Mutations in a minibinder modelled against an exonuclease from candidate division NC10

Target exonuclease, possibly a single domain of the protein: MKAYLDIETSFDGAITVVGLYAADRGLIQLVGTKISDVTVWQALEGVDTVCTYNGSRFDLPVIRRRLGLDLRATLQSHDLMYTCWRHRLFGGLKRVEEQLSIPRRSKGVDGIEAMRLWSRYEDGGDEEALQVLLTYNGEDVLNLPVLEARLVELESTYARRD

Starting minibinder, 68 residues: MEALIAKLGRKAEGNPLARRVYEKMKRSGRAEVLRLATRVHLHEGLISERDAERLLAYAEREARRERQ

Predicted complex (target, then binder):
């Protein structure tokens, strides 16, 4: 079974959200102190492939460094960023979404703003900032299966031409 | 140490979370998977803190060898 994963980090590099989607369980978001190697493992029950965008260079190394959990040691990794590059889709997830007409509701939020939202929640108790952050993370996670389907379509078109 | 690792398998019976990571540890032989199995077993109350400390120390030594 496949899961789609995206993390958020604070300005000091701590993992603040682990967002995971799988068809049998929906979106799961682990927040702050609920994040551990065991709770991430629990959320990945029955999963054999973890799918990310740029997770080979960011999400998976950060999870290994911060939690001591090497997901590549227990699961297969599928990084959609390299598939995107093969189809000349560059510039990060948001840019690729625009090129492929994948809708996004969390306009105006990027990685830097995500870190600011966490700081407002952590330092000032701003629960609304947390909800904005969770919506952003959730959209990043849930757009990954949409992106994957579009990339499969592109590859099918290529295969038919050859 | 083989006996303590085999204990993880026996203690995982009836616990799907622990059994899953134990089976992956057996297949891979990787120190980082042994670390995860140990932490899952401890979290689920399946092994003592002393047994976990011995297993984690062993996994750390093996992880150093794997990096060389």
């Amino acid at each position: 079974m496949k899961a789609y994963l995206d993390i958020e980090t604070s300005f000091d590099g701590a993992i603040t959200v682990v967002g995971l989607y799988a068809a049998d369980r929906g979106l799961i978001q682990l927040v702050g102190t609920k994040i551990s190697d065991v709770t991430v493992w629990q959320a990945l029950e029955g999963v054999d492939t973890v799918c990310t965008y740029n997770g080979s260079r960011f999400d998976l190394p950060v999870i290994r460094r911060r939690l001591g959990l090497d997901l590549r040691a227990t699961l297969q990794s599928h990084d959609l960023m390299y598939t995107c590059w093969r189809h000349r889709l560059f510039g990060g997830l948001k840019r690729v979404e625009e090129q492929l007409s994948i809708p996004r509701r969390s306009k105006g939020v990027d990685g830097i703003e995500a870190m600011r939202l966490w700081s407002r929640y952590e330092d000032g108790g701003d629960e609304e900032a947390l909800q904005v952050l969770l919506t952003y993370n959730g959209e990043d996670v849930l757009n990954l299966p949409v992106l994957e389907a579009r990339l499969v379509e592109l590859e099918s078109t290529y295969a038919r031409r050859d | 140490m083989e006996a303590l690792i085999a204990k993880l398998g026996r203690k995982a019976e009836g616990n799907p979370l622990a059994r899953r990571v134990y089976e992956k540890m057996k297949r891979s032989g990787r120190a980082e998977v042994l670390r995860l199995a140990t932490r899952v077993h401890l979290h689920e109350g399946l092994i003592s803190e002393r047994d976990a400390e011995r297993l984690l120390a062993y996994a750390e030594r093996e992880a150093r060898r794997e990096r060389q």

The site comprised target residues D37, V38, W41, Q42, R64, A73 and T74 in helices, and E45, G68, L69 and D70 in loops. In the starting model, L17, R20, V21 and K24 of binder helix 2 gathered around target W41, as did L36 of helix 3. Elsewhere on helix 3, R35 and R39 formed salt bridges with target D37, E32 paired with target R64, and H43 lay against target V38.

All structures and effects on binding were computed, not measured. Each trial was built on, and compared with, the best design up to that point, called the parent.

Trial 1. Next to the starting design, the V33F variant was predicted to bind the target better. V33, in binder helix 3, had packed against target A73 and T74, whereas the larger phenylalanine kept no consistent contact. Binder L17 gained a backbone hydrogen bond to target W41, and binder L36 lost its packing on target L69. The benefit may have been indirect, since the new ring's contacts did not explain it. V33F was carried forward.

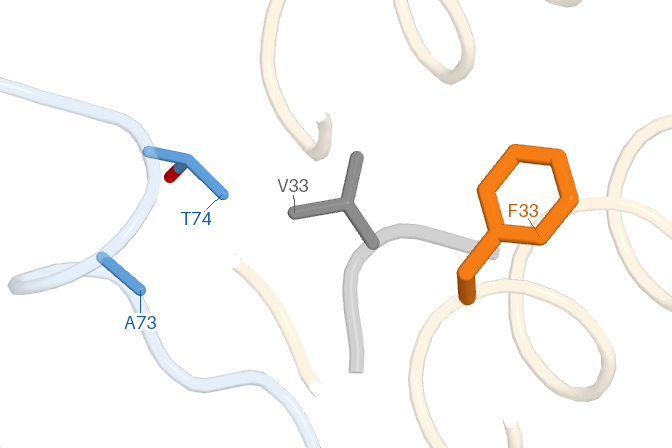
V33F near target A73 and T74, with the old side chain in gray, the new one in orange and target residues in blue. In every panel, a dashed line is a polar contact in that particular model; the discussion ignores those that don't recur across predictions.

Trial 2. M25N with R27L was likely, relative to the parent, to be highly detrimental to binding. No reliable binding pose emerged. Both positions lay in binder helix 2, where M25 had packed on target T74 and R27 had made no lasting contact. A short, polar asparagine may have been a poor substitute for methionine's nonpolar reach, but the two mutations were not separated. The parent was kept.

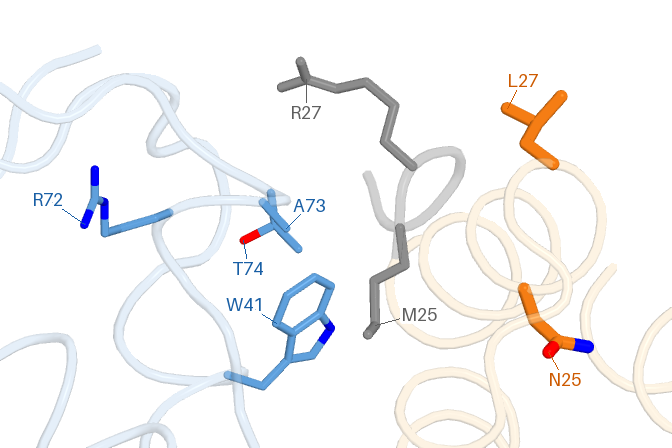
M25N and R27L laid onto the parent's pose, with target W41, R72, A73 and T74.

Trial 3. The predicted effect of R30I on binding was strongly unfavorable. The variant could not be placed on the target with confidence. In this parent, binder loop residue R30 had no stable target contact, so the contacts did not explain the cost of trading a flexible, charged side chain for a branched, nonpolar one. The mutation was dropped.

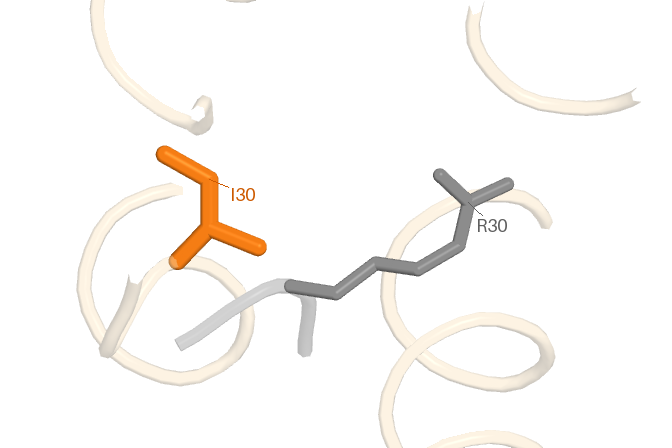
R30I laid onto the parent's pose, with no target residue near enough to be drawn.

Trial 4. Compared with the parent, the K24R and R39E variant was predicted to bind far worse. Its pose was uncertain. Binder K24 had packed on target W41, while binder R39 had both packed on and formed a salt bridge with target D37. K24R preserved a positive charge, but R39E would set one carboxylate against another. That repulsion was a plausible cause, although neither mutation was tested alone. Both were discarded.

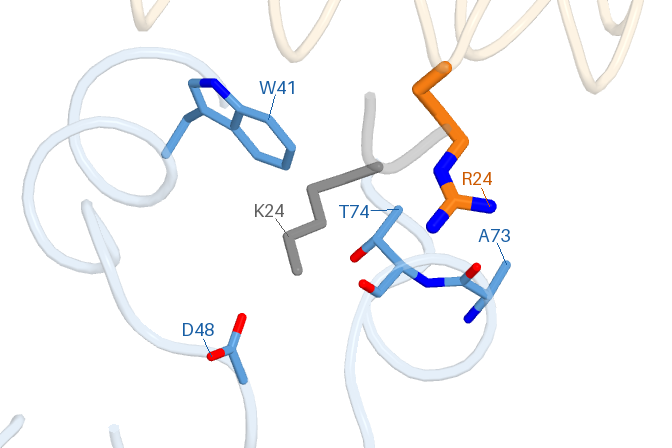
K24R laid onto the parent's pose, with target W41, D48, A73 and T74.

Trial 5. H43L was expected to be very harmful to binding. H43, in binder helix 3, had rested against target V38, and with leucine the model found no dependable pose. Leucine would ordinarily suit a valine neighbor, so the result suggested that histidine's flat shape or polarity mattered more than nonpolar character. H43 was retained.

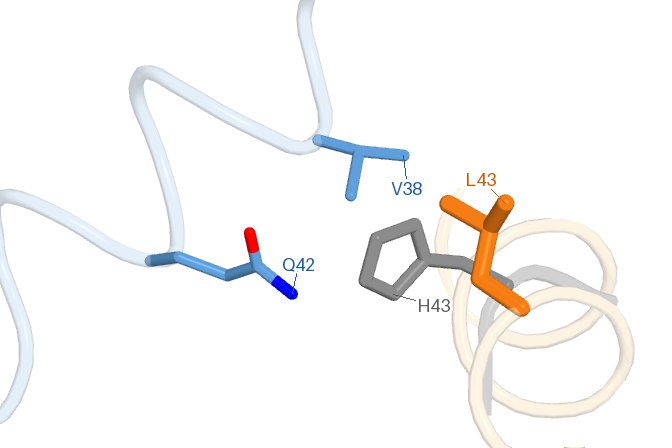
H43L with target V38 and Q42.

Trial 6. For R27K with H43L, the computed effect on binding was strongly unfavorable. Again no convincing complex formed. R27K was a conservative exchange at a helix 2 position with no persistent target contact, whereas H43L replaced the ring that packed on target V38. Since H43L alone had had the same effect, it was sufficient to account for this one. The parent was unchanged.

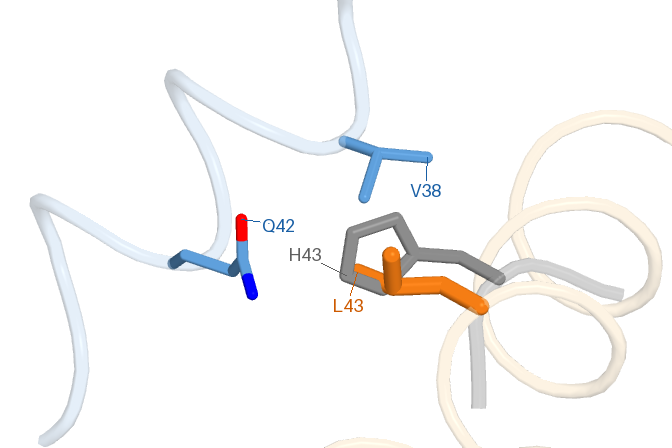
H43L, from the double mutant, with target V38 and Q42.

Trial 7. The K24G and H43R variant was predicted to bind much more weakly than the parent. The binder had no well-defined position on the target. Glycine removed the side chain that had packed on target W41 and may have loosened helix 2, while arginine brought a long, charged group to the position facing target V38. Either could have been responsible, and neither was kept.

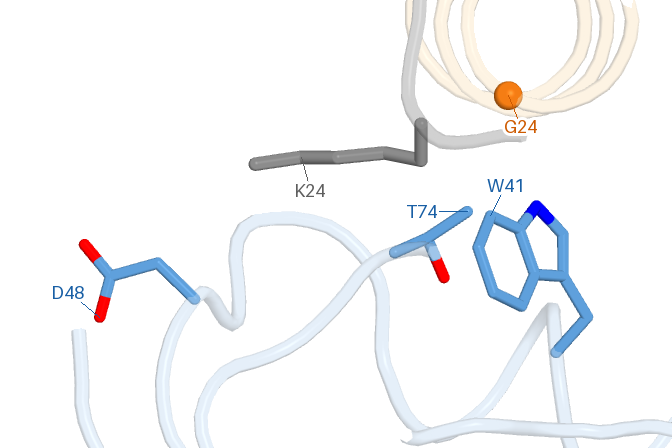
K24G with target W41, D48 and T74.

Trial 8. L36Y was likely to be severely detrimental to binding. Binder L36 had packed against target D37 and W41 in the middle of the site, and the tyrosine variant gave no trustworthy pose. A rigid ring with a hydroxyl tip was probably a poor fit for the space that leucine filled. L36 stayed.

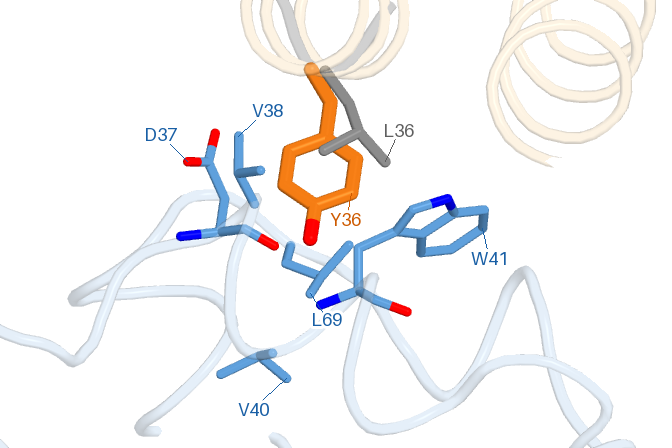
L36Y laid onto the parent's pose, with target D37, V38, V40, W41 and L69.

Trial 9. The modelled effect of E32Y on binding was strongly unfavorable. No pose could be assigned with confidence. E32, in binder helix 3, had formed a salt bridge with target R64 while lying near the like charge of target D70. Tyrosine would relieve that repulsion, but losing the carboxylate and adding bulk apparently cost more. E32 was retained.

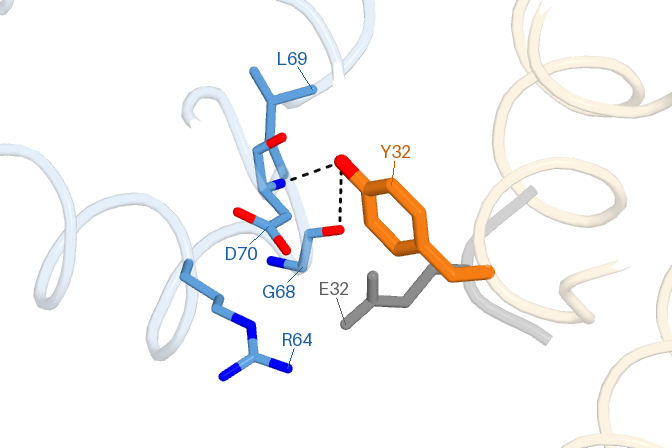
E32Y with target R64, G68, L69 and D70.

Trial 10. Next to the parent, the V21M variant was predicted to bind far worse. V21, in binder helix 2, had packed on target W41, and methionine left the complex without a settled pose. Both side chains are nonpolar, so the longer one may simply have lacked room beside the indole ring. V21M was set aside.

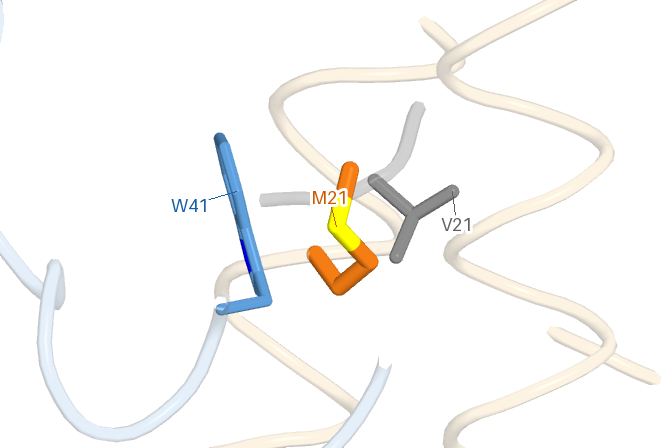
V21M with target W41.

Trial 11. L36V was expected to impair binding severely. The pose was once more unreliable. Valine is shorter than leucine and less favorable in a helix, and it may have failed to reach target D37 and W41. Together with L36Y, this suggested that binder position 36 needed a close match in size and shape. The parent was kept.

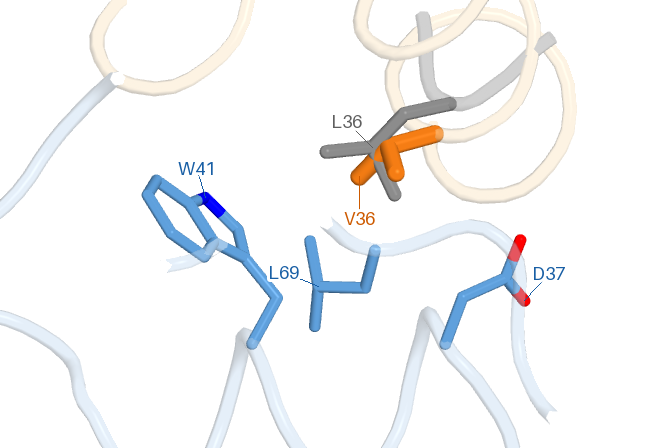
L36V with target D37, W41 and L69.

Trial 12. For R20I with E32Q, the predicted effect on binding was strongly unfavorable. The model did not settle on a binding mode. Binder R20 had packed on target W41 and hydrogen-bonded to the backbone of target L44 and V47, bonds that an isoleucine side chain cannot make. E32Q removed the charge that had paired with target R64. Their separate contributions were unknown, and both were dropped.

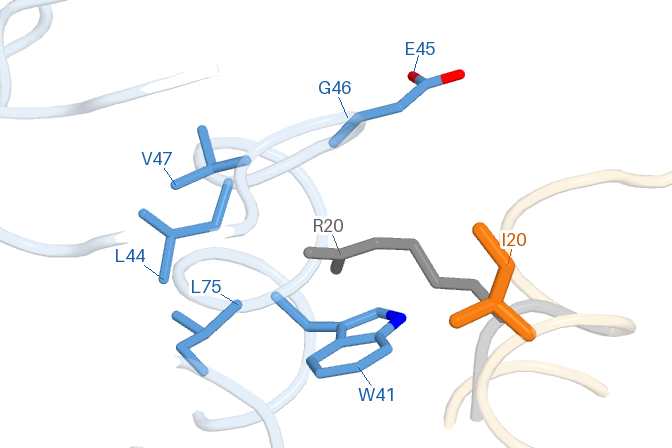
R20I with target W41, L44, E45, G46, V47 and L75.

Trial 13. The V21T and E66Q variant was predicted to bind better than the parent. Threonine is close to valine in size but carries a hydroxyl, and a hydrogen bond to target W41 replaced the earlier packing. Position 66, in binder helix 4, had no regular target contact before or after. The pose shifted: binder R20 left target W41 and the L44 backbone for a salt bridge with target E45, and binder L17 lost its hydrogen bond to target W41. Binder R30 gained a hydrogen bond to the target A73 backbone, and binder E32 packed on target D70. This trial could not divide the credit between the mutations, and both were carried forward.

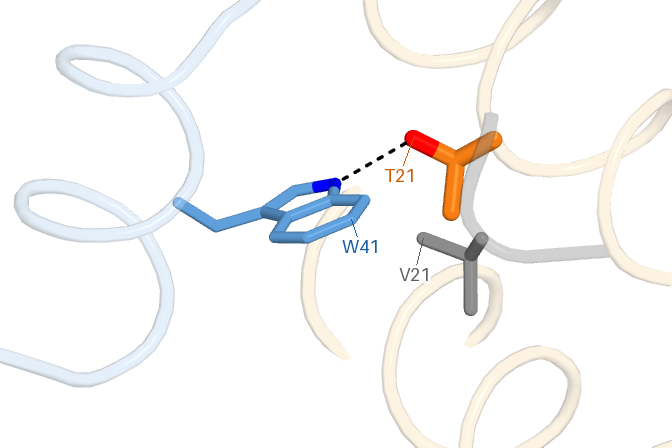
V21T with target W41.

Trial 14. H41A was likely, relative to the parent, to be highly beneficial for binding. Neither histidine nor alanine at this position in binder helix 3 made a lasting target contact. Elsewhere, binder L17 gained packing on target E45 and binder T21 on target W41, while binder K24 lost its contact with that tryptophan. Alanine is small and favors helices, so it may have helped the binder's helices settle together, although the contacts alone did not explain so large a gain. The variant became the parent.

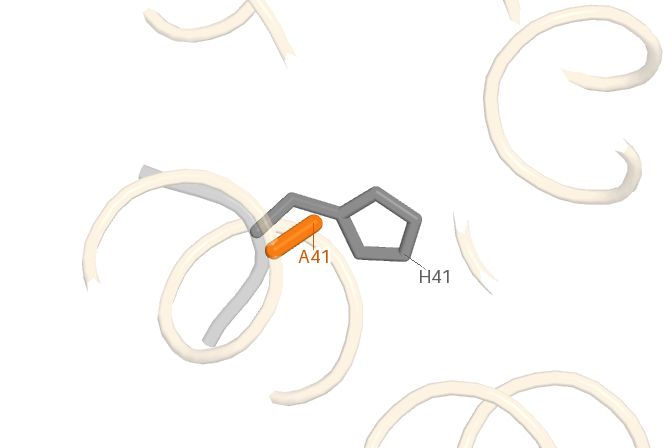
H41A, with no target residue near enough to be drawn.

Trial 15. The computed effect of E32L on binding was unfavorable. In this parent, binder E32 hydrogen-bonded to the backbone of target D70 and packed on target D70, A73 and T74. Leucine, which has no polar group, kept only the packing on T74. A new hydrogen bond from binder E44 to target Q42 apparently did not compensate. E32 was retained.

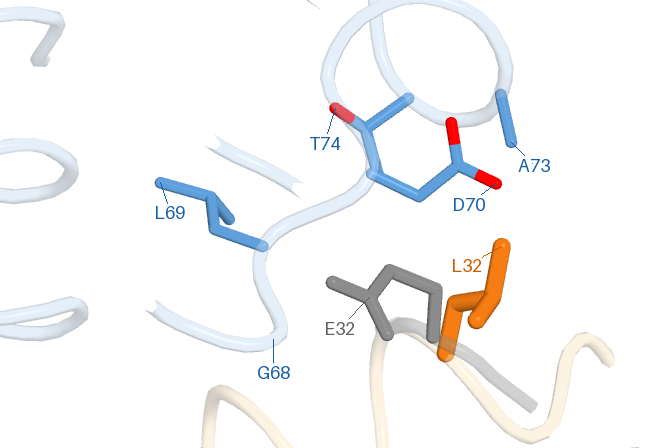
E32L with target G68, L69, D70, A73 and T74.

Trial 16. Compared with the parent, the H43M variant was predicted to bind far worse. Methionine still packed on target V38, but other contacts rearranged. Binder R30 traded its hydrogen bond to the target A73 backbone for a salt bridge with target D70, and binder E32 lost its packing on target A73 and T74. Binder K24 and L36 gained packing on target W41 and D37, respectively. Contact with target V38 thus seemed insufficient, and histidine may have helped position helix 3 as a whole. H43 stayed.

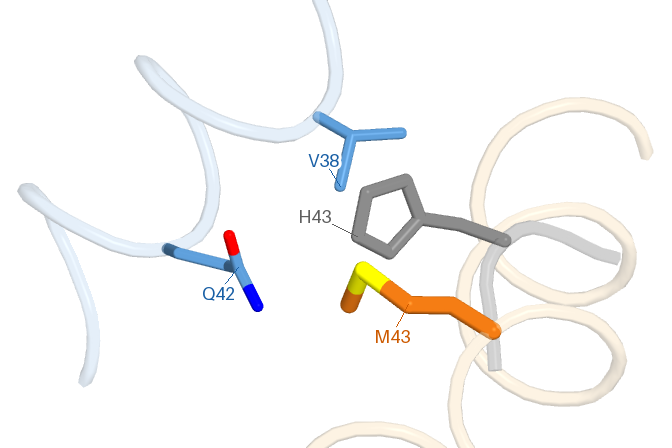
H43M with target V38 and Q42.

Trial 17. R30I with F33Y was expected to be beneficial for binding. In the binder loop, isoleucine packed on target A73, replacing arginine's hydrogen bond to that residue's backbone. Binder F33 by now packed on target W41 and T74, and tyrosine preserved this while adding a hydrogen bond to the T74 backbone. R30I alone had been strongly unfavorable in trial 3, so its effect may have depended on the shifted pose or on the accompanying tyrosine. Neither mutation was isolated on this parent, and both were carried forward.

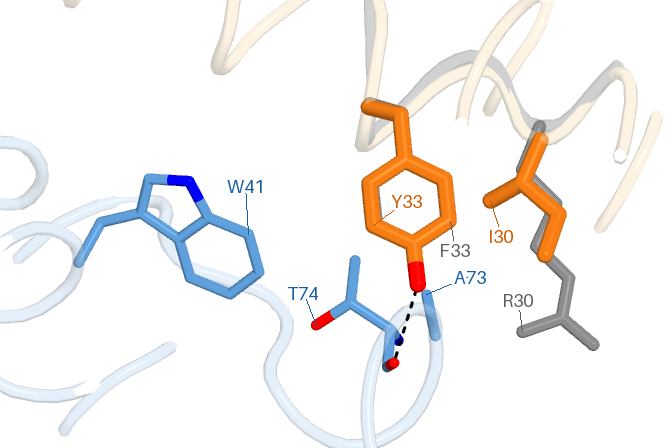
F33Y and R30I with target W41, A73 and T74.

Trial 18. The predicted effect of the reversion T21V on binding was strongly unfavorable. Valine still packed on target W41 but could not hydrogen-bond to it. Binder Y33 also lost its bond to the target T74 backbone, and binder L17 and R39 lost packing on target E45 and V38, respectively, while binder K24 regained target W41. Because threonine and valine are so similar in shape, this single change pointed to the hydroxyl as an anchor for the pose. T21 was retained.

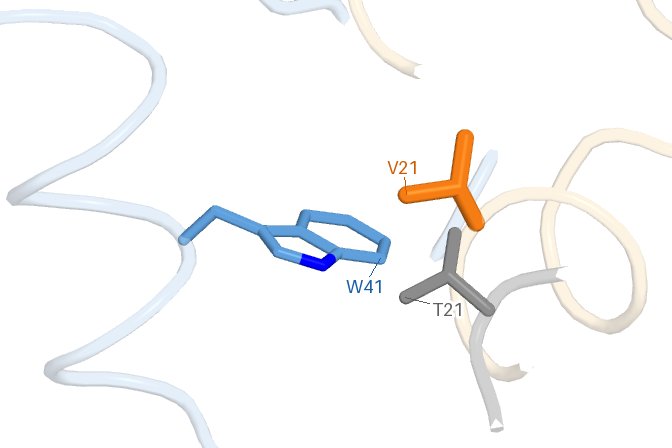
T21V with target W41.

Trial 19. Next to the parent, the I30Q and L36T variant was predicted to bind far worse. It had no credible pose. Binder I30 had packed on target A73, and binder L36 on target W41 and L69, so both mutations put polar groups at nonpolar contacts. Threonine's short, branched shape recalled L36V, but the loss could not be assigned to either mutation alone. The parent was kept.

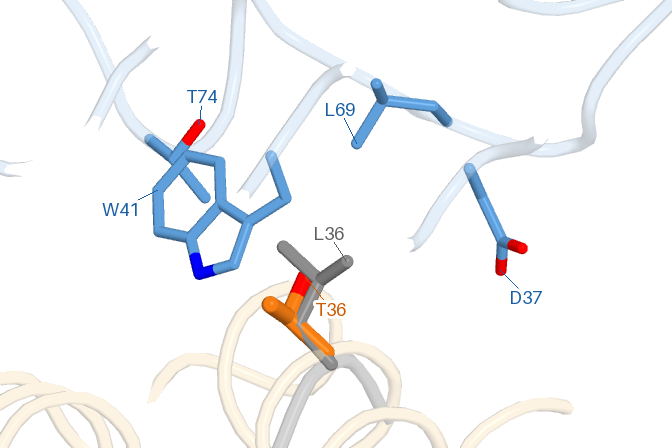
L36T laid onto the parent's pose, with target D37, W41, L69 and T74.

The best design overall came from trial 17 and differed from the start by V21T, R30I, V33Y, H41A and E66Q. It was predicted to bind far better than the starting design, and its interface was modelled with confidence.

Final minibinder: MEALIAKLGRKAEGNPLARRTYEKMKRSGIAEYLRLATRVALHEGLISERDAERLLAYAEREARRQRQ

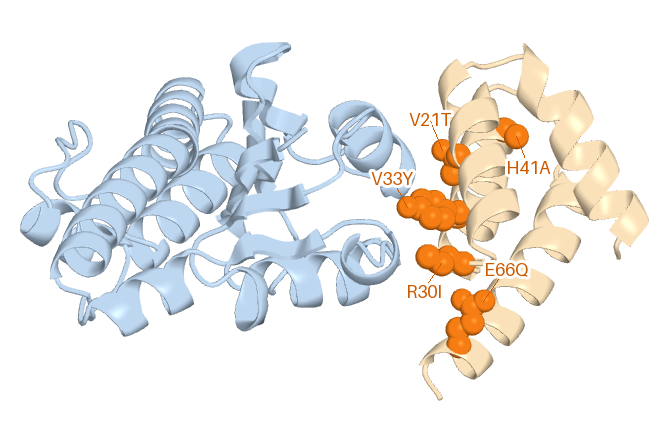
The final complex, with the target in pale blue, the binder in pale orange and the side chains that differ from the start as orange spheres.

The predictions favored a binder built around target W41, with L17, T21, Y33 and L36 packed against it. Position 21 called for a small side chain able to hydrogen-bond to the tryptophan, and position 36 for leucine, which also reached target L69. Toward target D70, A73 and T74, the favored arrangement combined nonpolar packing from I30 with side chains that both packed and bonded to the target backbone, E32 and Y33. Positive charges met the target's acidic residues, with binder R20 at E45 and binder R35 and R39 at D37, although these were not tested singly. Histidine was preferred at binder position 43, against target V38, and alanine at binder position 41, which made no direct contact.

The predictions disfavored valine or methionine at binder position 21, tyrosine or leucine at 32, larger or smaller residues at 36, and leucine or methionine at 43. An acidic residue facing target D37 was also suspect, on the evidence of a double mutant. Every variant in trials 2 to 12 lost its pose, so that parent may have been fragile, and those results said less about individual side chains. Overall, the models favored closely fitting side chains whose polar groups found partners on target W41 or the nearby target backbone.